Designing a nanobody against PTS lactose/cellobiose transporter subunit IIA

The target is PTS lactose/cellobiose transporter subunit IIA from Erysipelotrichaceae.

Target sequence: MEALENVSFQIISYAGSAKAKCYEALQAVKAGDFEKAELLLKEGQELFIEAHKVHTQLIQKEANNEAVTPTLLLIHAEDQLMNAEISREYLLEIIALQKEVAQLKKEK

Starting nanobody, numbered sequentially along its chain: QVQLQESGGGLVQPGGSLRLSCAASGSTFSDYFMGWYRQPPGKQREWVATISTLGQPFYADSVKGRFAISRDNAKNTVYLQMNDLKPEDTAVYYCNAAKGLASSWGQGTQVTVSS

The two are predicted to dock like this:
């Protein structure tokens, strides 16, 4: 009960922080600072990994005969985890495109 | 509901390698987080590796750098390449498929690392 609530908050916190790093990276891309964007994406990836590790605690509890009752908080945590993953994937594609455009401008 | 079937377990000497496979049927595989868990003798089931719906892998610290998880959505299969195996890797290995709050398990495949 308290453990499930703590795990849900940890997922929300790590996923939220990972997403924030992705948005900061987007701002760095818009400013042309691709090195800063890469660093921020790496930091966001590490936070996303932590969110997944916490999420596996729920799967382990269920596998070890500890019931997991769905709550609105847990459902929200699942939404935030997926949102962070998708946001990162699209941002990586945008960064790749921006780098290609910058290179093409140099080549004329 | 997804059904999972593990294969590829066996007996191997320390330092050896094995590749586990988990074939999924009965549902849309691409929507699932796929994972490997293991249960060592006399211990509780513990997480080993997960691969996200978008193909991003995650590992427990004890296997990082030695194990590699991958998925092939066209074949509805997840793999666990296990290298540099150690006696403490001896366990029944279980495949897990998770979607939202739902989770499914295979029946397990035995991996034994013994000199």
């Amino acid at each position: 009960m308290e453990a499930l609530e703590n795990v849900s908050f940890q997922i929300i916190s790590y996923a939220g922080s990972a997403k924030a790093k992705c948005y900061e990276a987007l701002q760095a891309v818009k400013a042309g600072d691709f090195e800063k964007a890469e660093l921020l994406l790496k930091e966001g990836q590490e936070l996303f990994i932590e969110a997944h590790k916490v999420h596996t605690q729920l799967i382990q509890k269920e596998a070890n005969n500890e019931a997991v009752t769905p709550t609105l908080l847990l459902i929200h945590a699942e939404d935030q985890l997926m949102n962070a993953e998708i946001s990162r994937e699209y941002l990586l594609e945008i960064i790749a495109l921006q780098k290609e455009v910058a290179q093409l401008k140099k080549e004329k | 509901q997804v059904q999972l079937q593990e294969s590829g377990g066996g007996l191997v000497q320390p330092g050896g390698s094995l590749r586990l496979s988990c074939a999924a049927s009965g549902s849309t595989f691409s929507d699932y987080f796929m994972g490997w868990y293991r249960q060592p003798p006399g211990k509780q089931r513990e997480w080993v590796a997960t691969i996200s719906t978008l193909g991003q892998p995650f590992y427990a610290d004890s296997v990082k750098g030695r194990f590699a998880i991958s998925r092939d959505n066209a074949k509805n299969t997840v793999y666990l390449q296990m290298n540099d195996l150690k006696p403490e890797d001896t366990a029944v290995y279980y495949c897990n498929a998770a979607k939202g709050l739902a989770s499914s398990w295979g029946q397990g495949t035995q991996v034994t690392v013994s000199s």

All structures and binding effects here are computed rather than measured, and may be mistaken.

1. What happens when N changes to F at position 96, in the binder's CDR3? Prediction: Binding is predicted to be much weaker. The original N96 only grazes target I59, and with F96 the binder cannot be placed reliably on the target. An aromatic ring may be too bulky for this site, though there are no dependable contacts to confirm it. The starting sequence remains the working design.

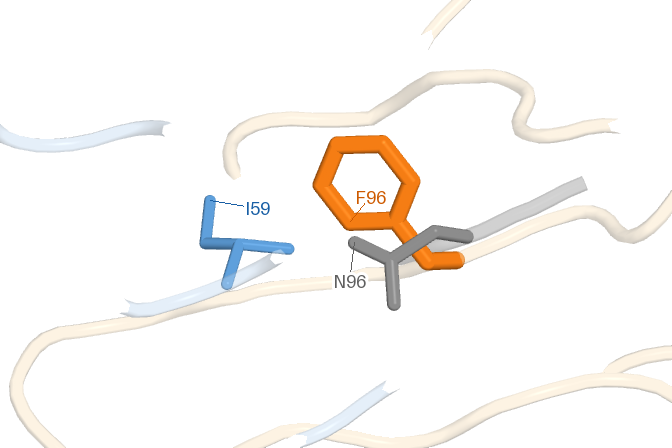
N to F at binder position 96 near target I59, with the old side chain gray, the new one orange and the target residue blue. Throughout, dashed lines are the polar contacts of just the one model drawn; the discussion ignores those that don't recur across predictions.

2. How does Y to R at position 59, in CDR2, affect the binder? Prediction: Predicted binding is essentially unchanged. Binder Y59 makes only marginal contact with target K53, and the arginine finds no consistent partner. Neither side chain appears to contribute much, and the working design keeps Y59.

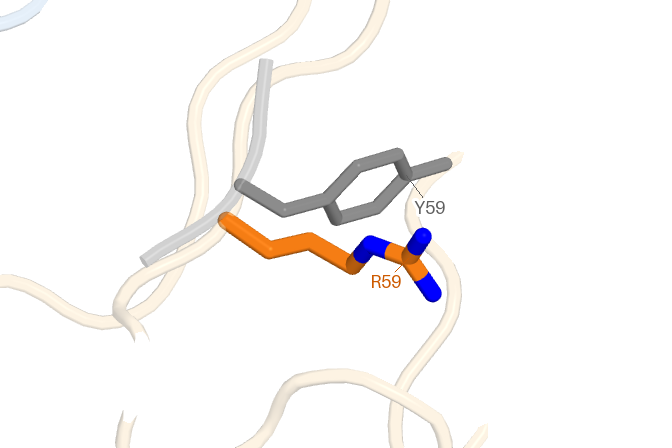
Y to R at binder position 59, with no target residue near enough to be shown.

3. What does Q to Y at position 56, also in CDR2, do? Prediction: The candidate is about level with the working design by the score. Both side chains hydrogen-bond to target Q45, but tyrosine lies against target Q45 and R88, whereas glutamine lies against F48. Binder T53 and L54 also gain hydrogen bonds to target E85. These additions bring no clear net benefit, and Q56 stays.

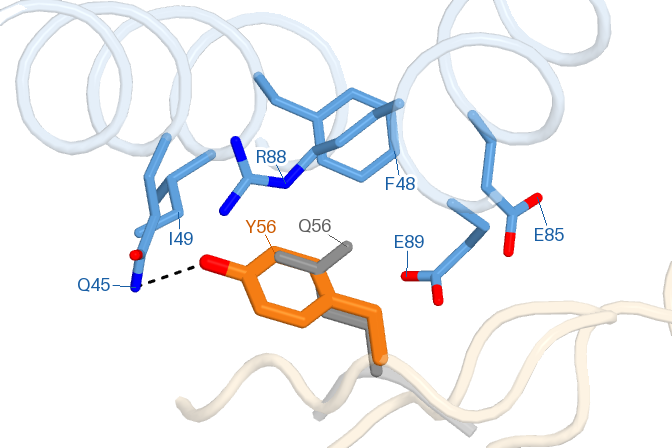
Q to Y at binder position 56, among target Q45, F48, I49, E85, R88 and E89.

4. Does G to A at position 100, in CDR3, make a difference? Prediction: Predicted binding stays about the same. Binder G100 just brushes target E78, while alanine forms a backbone hydrogen bond to it. Such a bond may do little more than replace one to water. The change is not kept.

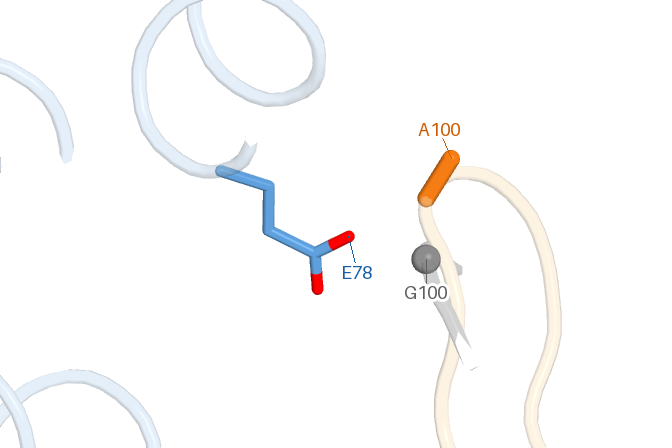
G to A at binder position 100, beside target E78.

5. What about G to Q at position 100? Prediction: This leaves predicted binding largely unchanged. Despite its length, glutamine only skims target E78 and D79. With glycine, alanine and glutamine performing alike, this position seems peripheral, and G100 stays.

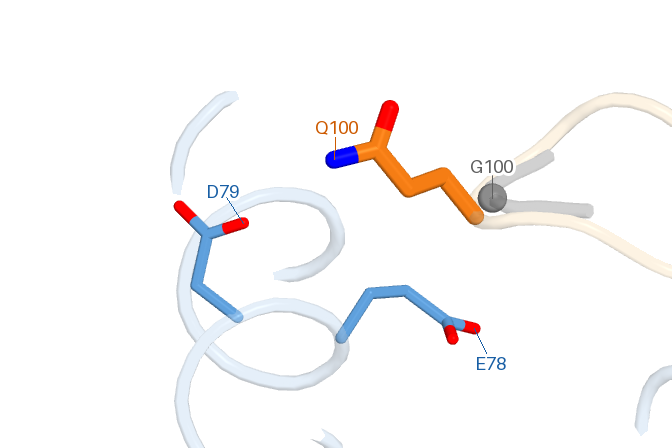
G to Q at binder position 100, beside target E78 and D79.

6. How does the binder fare with T to V at position 50, in CDR2? Prediction: Predicted binding is reduced. Binder T50 lightly contacts target T56, and the valine candidate yields no trustworthy bound arrangement. Valine has nearly the same shape as threonine but a methyl in place of the hydroxyl, which suggests that the hydroxyl matters. T50 is retained.

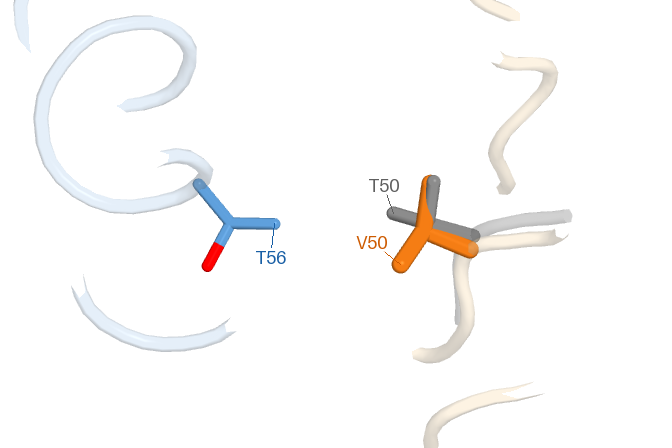
T to V at binder position 50, next to target T56.

7. What is the effect of N to Y at position 96? Prediction: The candidate is far inferior by the score. In place of asparagine's glancing contact with target I59, there is no convincing model of the complex. Tyrosine fares like phenylalanine despite its hydroxyl, so size is a likelier problem than lost polarity alone. N96 stays.

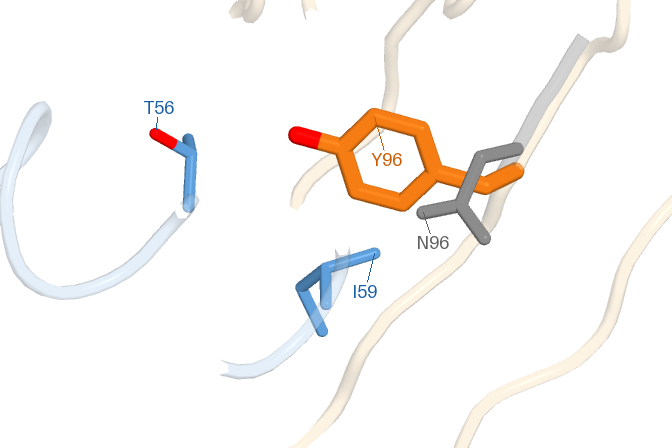
N to Y at binder position 96, with target T56 and I59.

8. What follows from S to N at position 52, in CDR2? Prediction: Predicted binding is weaker. Binder S52 hydrogen-bonds to target E85, whereas the asparagine candidate has an uncertain placement, so its contacts cannot explain the result. The longer side chain may fit poorly among its present neighbours. The working design is still the starting sequence.

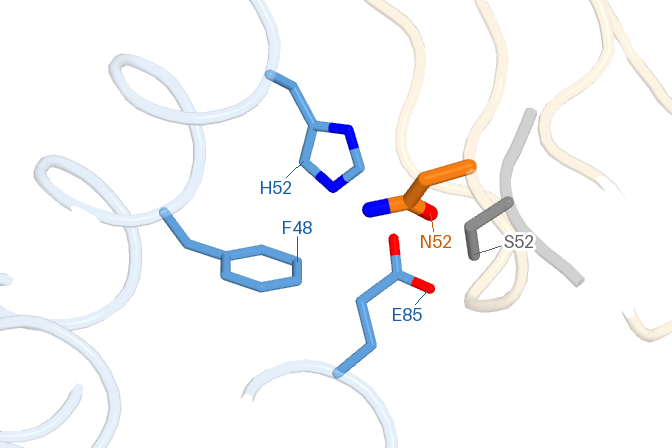
S to N at binder position 52, with target F48, H52 and E85.

9. How does F to I at position 58, in CDR2, compare? Prediction: Predicted binding is stronger. Binder F58 rests against target F48, I49 and H52, while isoleucine sits against H52 and K53. Binder T50 gains a hydrogen bond to target T56, and binder F33 and S52 now reach target L81 and F48, respectively. Target K53 loses its contact with binder W47 and its salt bridge with binder D61. The smaller side chain may let its neighbours settle more closely against the target helices, outweighing those losses. This candidate becomes the working design.

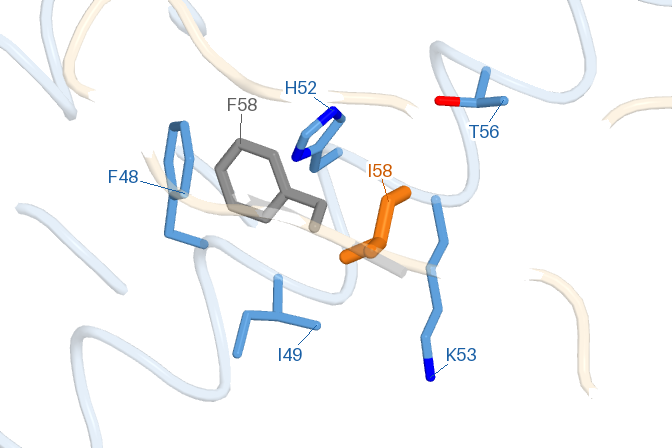
F to I at binder position 58, among target F48, I49, H52, K53 and T56.

10. With I58 in the binder, what does S to N at position 52 do? Prediction: This time predicted binding is improved. Serine contacts target F48 and hydrogen-bonds to E85, while asparagine leans on target H52. Binder T50 gains a hydrogen bond to that histidine, binder F33 meets target E85, and binder L54 meets target F48. Backbone hydrogen bonds from binder T53 and L54 to target E85 disappear, as does a bond from binder Q56 to target Q45. Only position 58 distinguishes this from candidate 8, so the value of asparagine evidently depends on that neighbour. N52 joins I58 in the working design.

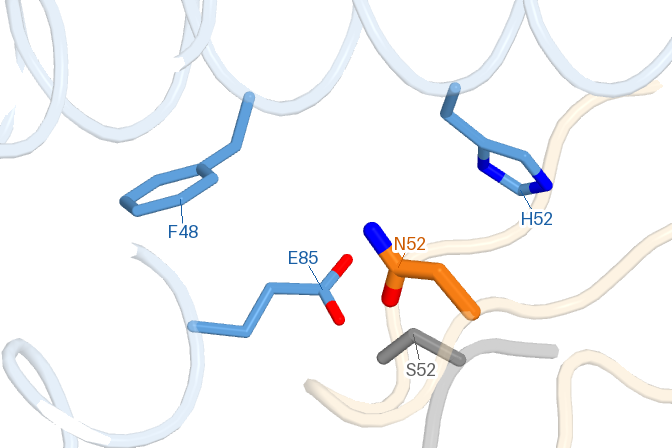
S to N at binder position 52, shown with target F48, H52 and E85.

11. What results from I to N at position 58? Prediction: Predicted binding is greatly reduced. Asparagine keeps the contact with target K53 but lacks isoleucine's contact with target H52. Binder T50 also loses its hydrogen bonds to target H52 and T56, and binder F33 parts from target L81. A compact hydrophobic side chain here seems to support the surrounding interactions, so I58 stays.

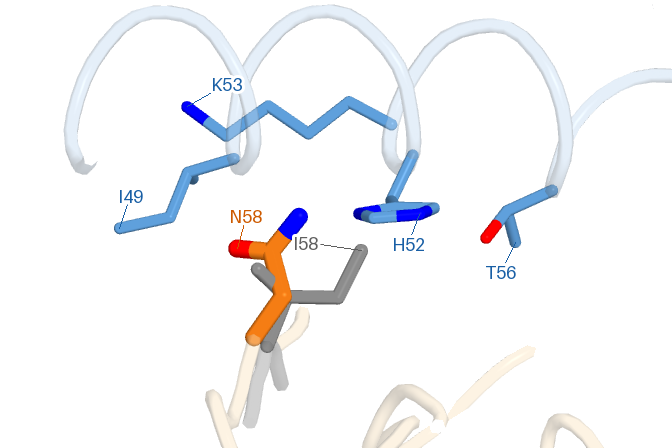
I to N at binder position 58, with target I49, H52, K53 and T56.

12. How does S to Y at position 103, in CDR3, perform? Prediction: The two designs are roughly equal by the score. Serine's hydrogen bond to target E62 gives way to tyrosine packing against target I59 and E62, while binder L101 exchanges target I75 for E78. The trades appear to balance, and S103 remains.

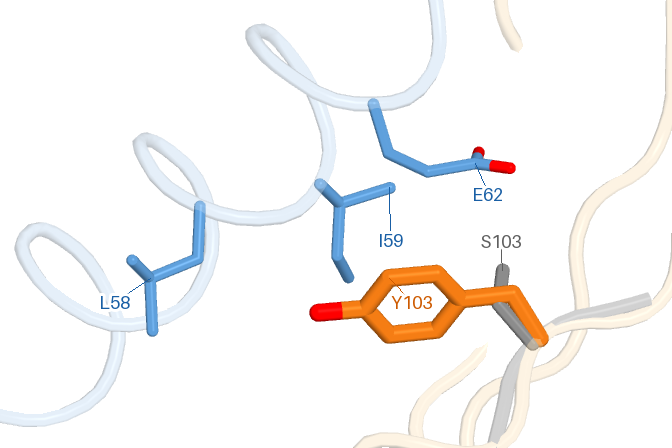
S to Y at binder position 103, near target L58, I59 and E62.

13. What does T to I at position 50 do? Prediction: Predicted binding is much weaker. In the working design, binder T50 hydrogen-bonds to target H52 and T56. Isoleucine touches both, but its side chain can bond to neither. Binder L54 also loses contact with target F48 and E85, and binder K64 comes near the similarly charged target K53. As with valine, the missing hydroxyl is a plausible cause, and the change is dropped.

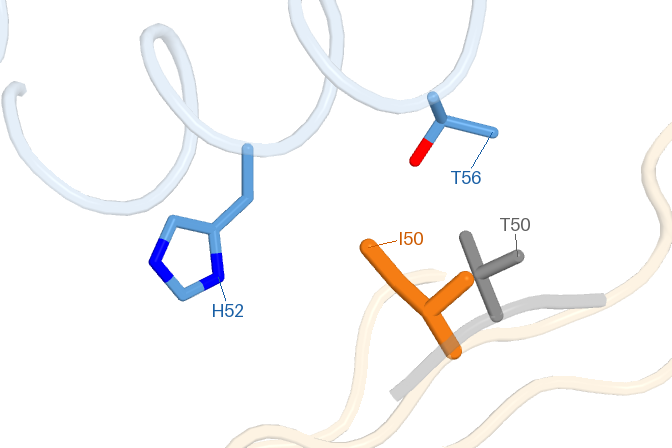
T to I at binder position 50, with target H52 and T56.

14. What happens with F to L at position 33, in CDR1? Prediction: The candidate is inferior by the score. Binder F33 spans target H52, H55, L81 and E85, but leucine reaches only the histidines. Binder N52 gains a hydrogen bond to target H52, while binder T50 and the backbone of Q56 lose theirs. The broad ring seems better suited to bridging the two helical stretches, and F33 is kept.

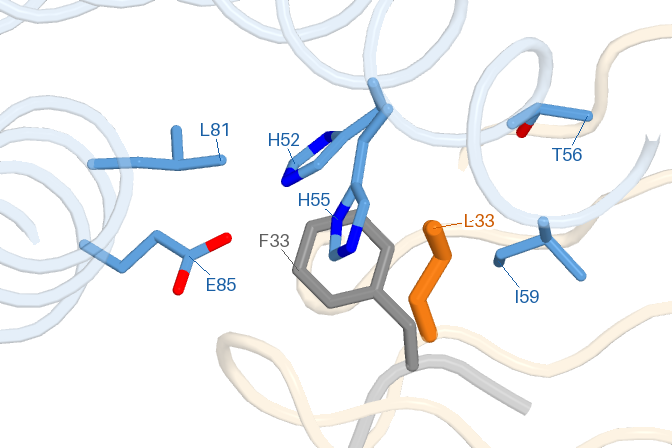
F to L at binder position 33, among target H52, H55, T56, I59, L81 and E85.

15. What is the effect of Q to M at position 56? Prediction: Predicted binding is improved. Glutamine contacts target I49 and hydrogen-bonds to the backbone of target Q45. Methionine gives up that bond but lies along target Q45, F48, I49 and R88, keeping its own backbone bond to target H52. Binder N52 and the backbone of T53 also gain hydrogen bonds to target E85. A flexible, nonpolar chain probably suits the hydrophobic patch at target F48 and I49. Tyrosine's neutral result comes from a different background, so it is not a direct comparison. M56 enters the working design.

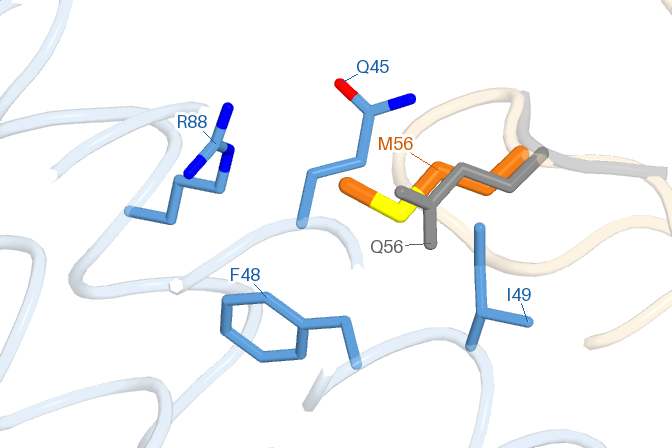
Q to M at binder position 56, with target Q45, F48, I49 and R88.

16. How does T to Y at position 50 fare? Prediction: By the score, it is far inferior. Tyrosine hydrogen-bonds to target H52 and H55, but lacks threonine's bond to target T56. Binder N52 and L54 lose their packing against target H52 and F48, respectively, and binder K64 approaches target K53. A hydroxyl alone is apparently insufficient when it comes on a bulky ring that may displace its neighbours. T50 stays.

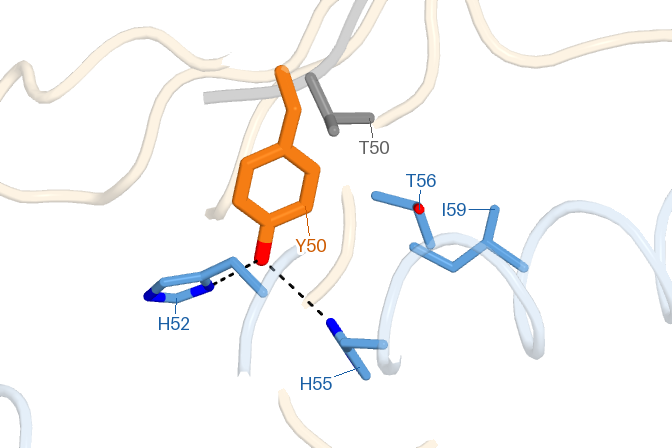
T to Y at binder position 50, among target H52, H55, T56 and I59.

17. With M56 in the binder, what does F to L at position 33 do? Prediction: Predicted binding is sharply reduced. Leucine retains target H55 but loses the ring's contacts with H52, L81 and E85. Binder T50 loses its hydrogen bond to target H52, and binder N52 switches its bond from target E85 to H52. Both backgrounds thus point to the value of the ring's reach, and F33 remains.

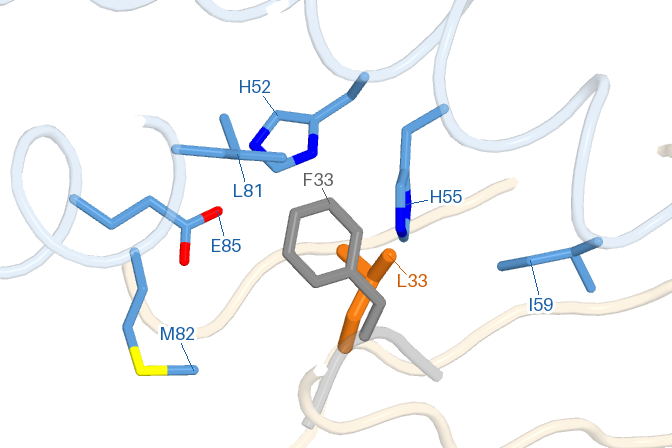
F to L at binder position 33, among target H52, H55, I59, L81, M82 and E85.

18. What comes of N to R at position 96? Prediction: Binding is predicted to be far weaker. Binder N96 sits just within reach of target I59 and E62. With arginine, the binder shifts position and the new side chain meets target N6. Binder F33, Y37 and Q44 lose contact with target E85, I59 and N64, respectively. Together with the aromatic substitutions, this suggests little room for a large side chain, and N96 is retained.

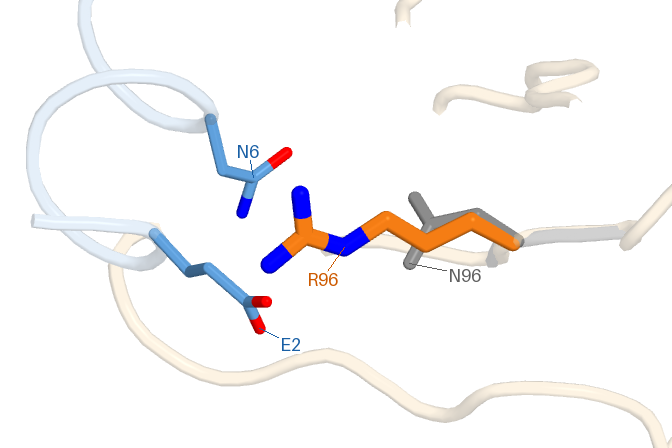
N to R at binder position 96, with the old binder overlaid on the new pose and target E2 and N6 shown.

The best design overall is candidate 15, which combines F to I at position 58, S to N at position 52 and Q to M at position 56. Its predicted binding is much stronger than that of the starting nanobody, and its interface is modelled with confidence.

Final sequence: QVQLQESGGGLVQPGGSLRLSCAASGSTFSDYFMGWYRQPPGKQREWVATINTLGMPIYADSVKGRFAISRDNAKNTVYLQMNDLKPEDTAVYYCNAAKGLASSWGQGTQVTVSS

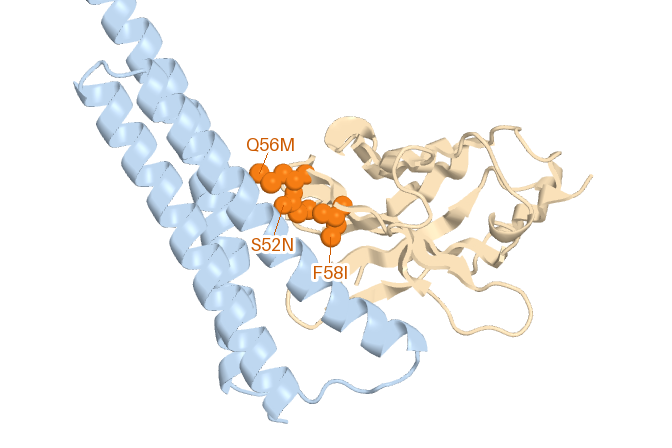
The whole final complex, with the target pale blue, the binder pale orange and the side chains that differ from the start as orange spheres.

For this target, the predictions favor a binder that surrounds target H52 and extends across to target E85. In the binder, that means an aromatic F33 to bridge the helices, a small hydroxyl-bearing T50 to bond with target H52 and T56, and a compact hydrophobic I58. Binder N52 is favored with isoleucine at position 58, but not with phenylalanine. A flexible, nonpolar M56 covers target F48 and I49, while binder T53 and L54 engage target E85 and its neighbours.

The modelled interface also relies on binder framework residues Y37, Q44, R45, W47 and W105, which meet the target helix from T56 to N64, and on binder L101 against target P70, L74 and I75. Alternatives at these positions are untested, and the changes tried at binder positions 59, 100 and 103 make little difference.

The predictions disfavor large side chains at binder position 96, nonpolar or bulky replacements at 50, leucine at 33 and polar asparagine at 58. Position 96 shows that even a residue with little target contact can be costly to replace.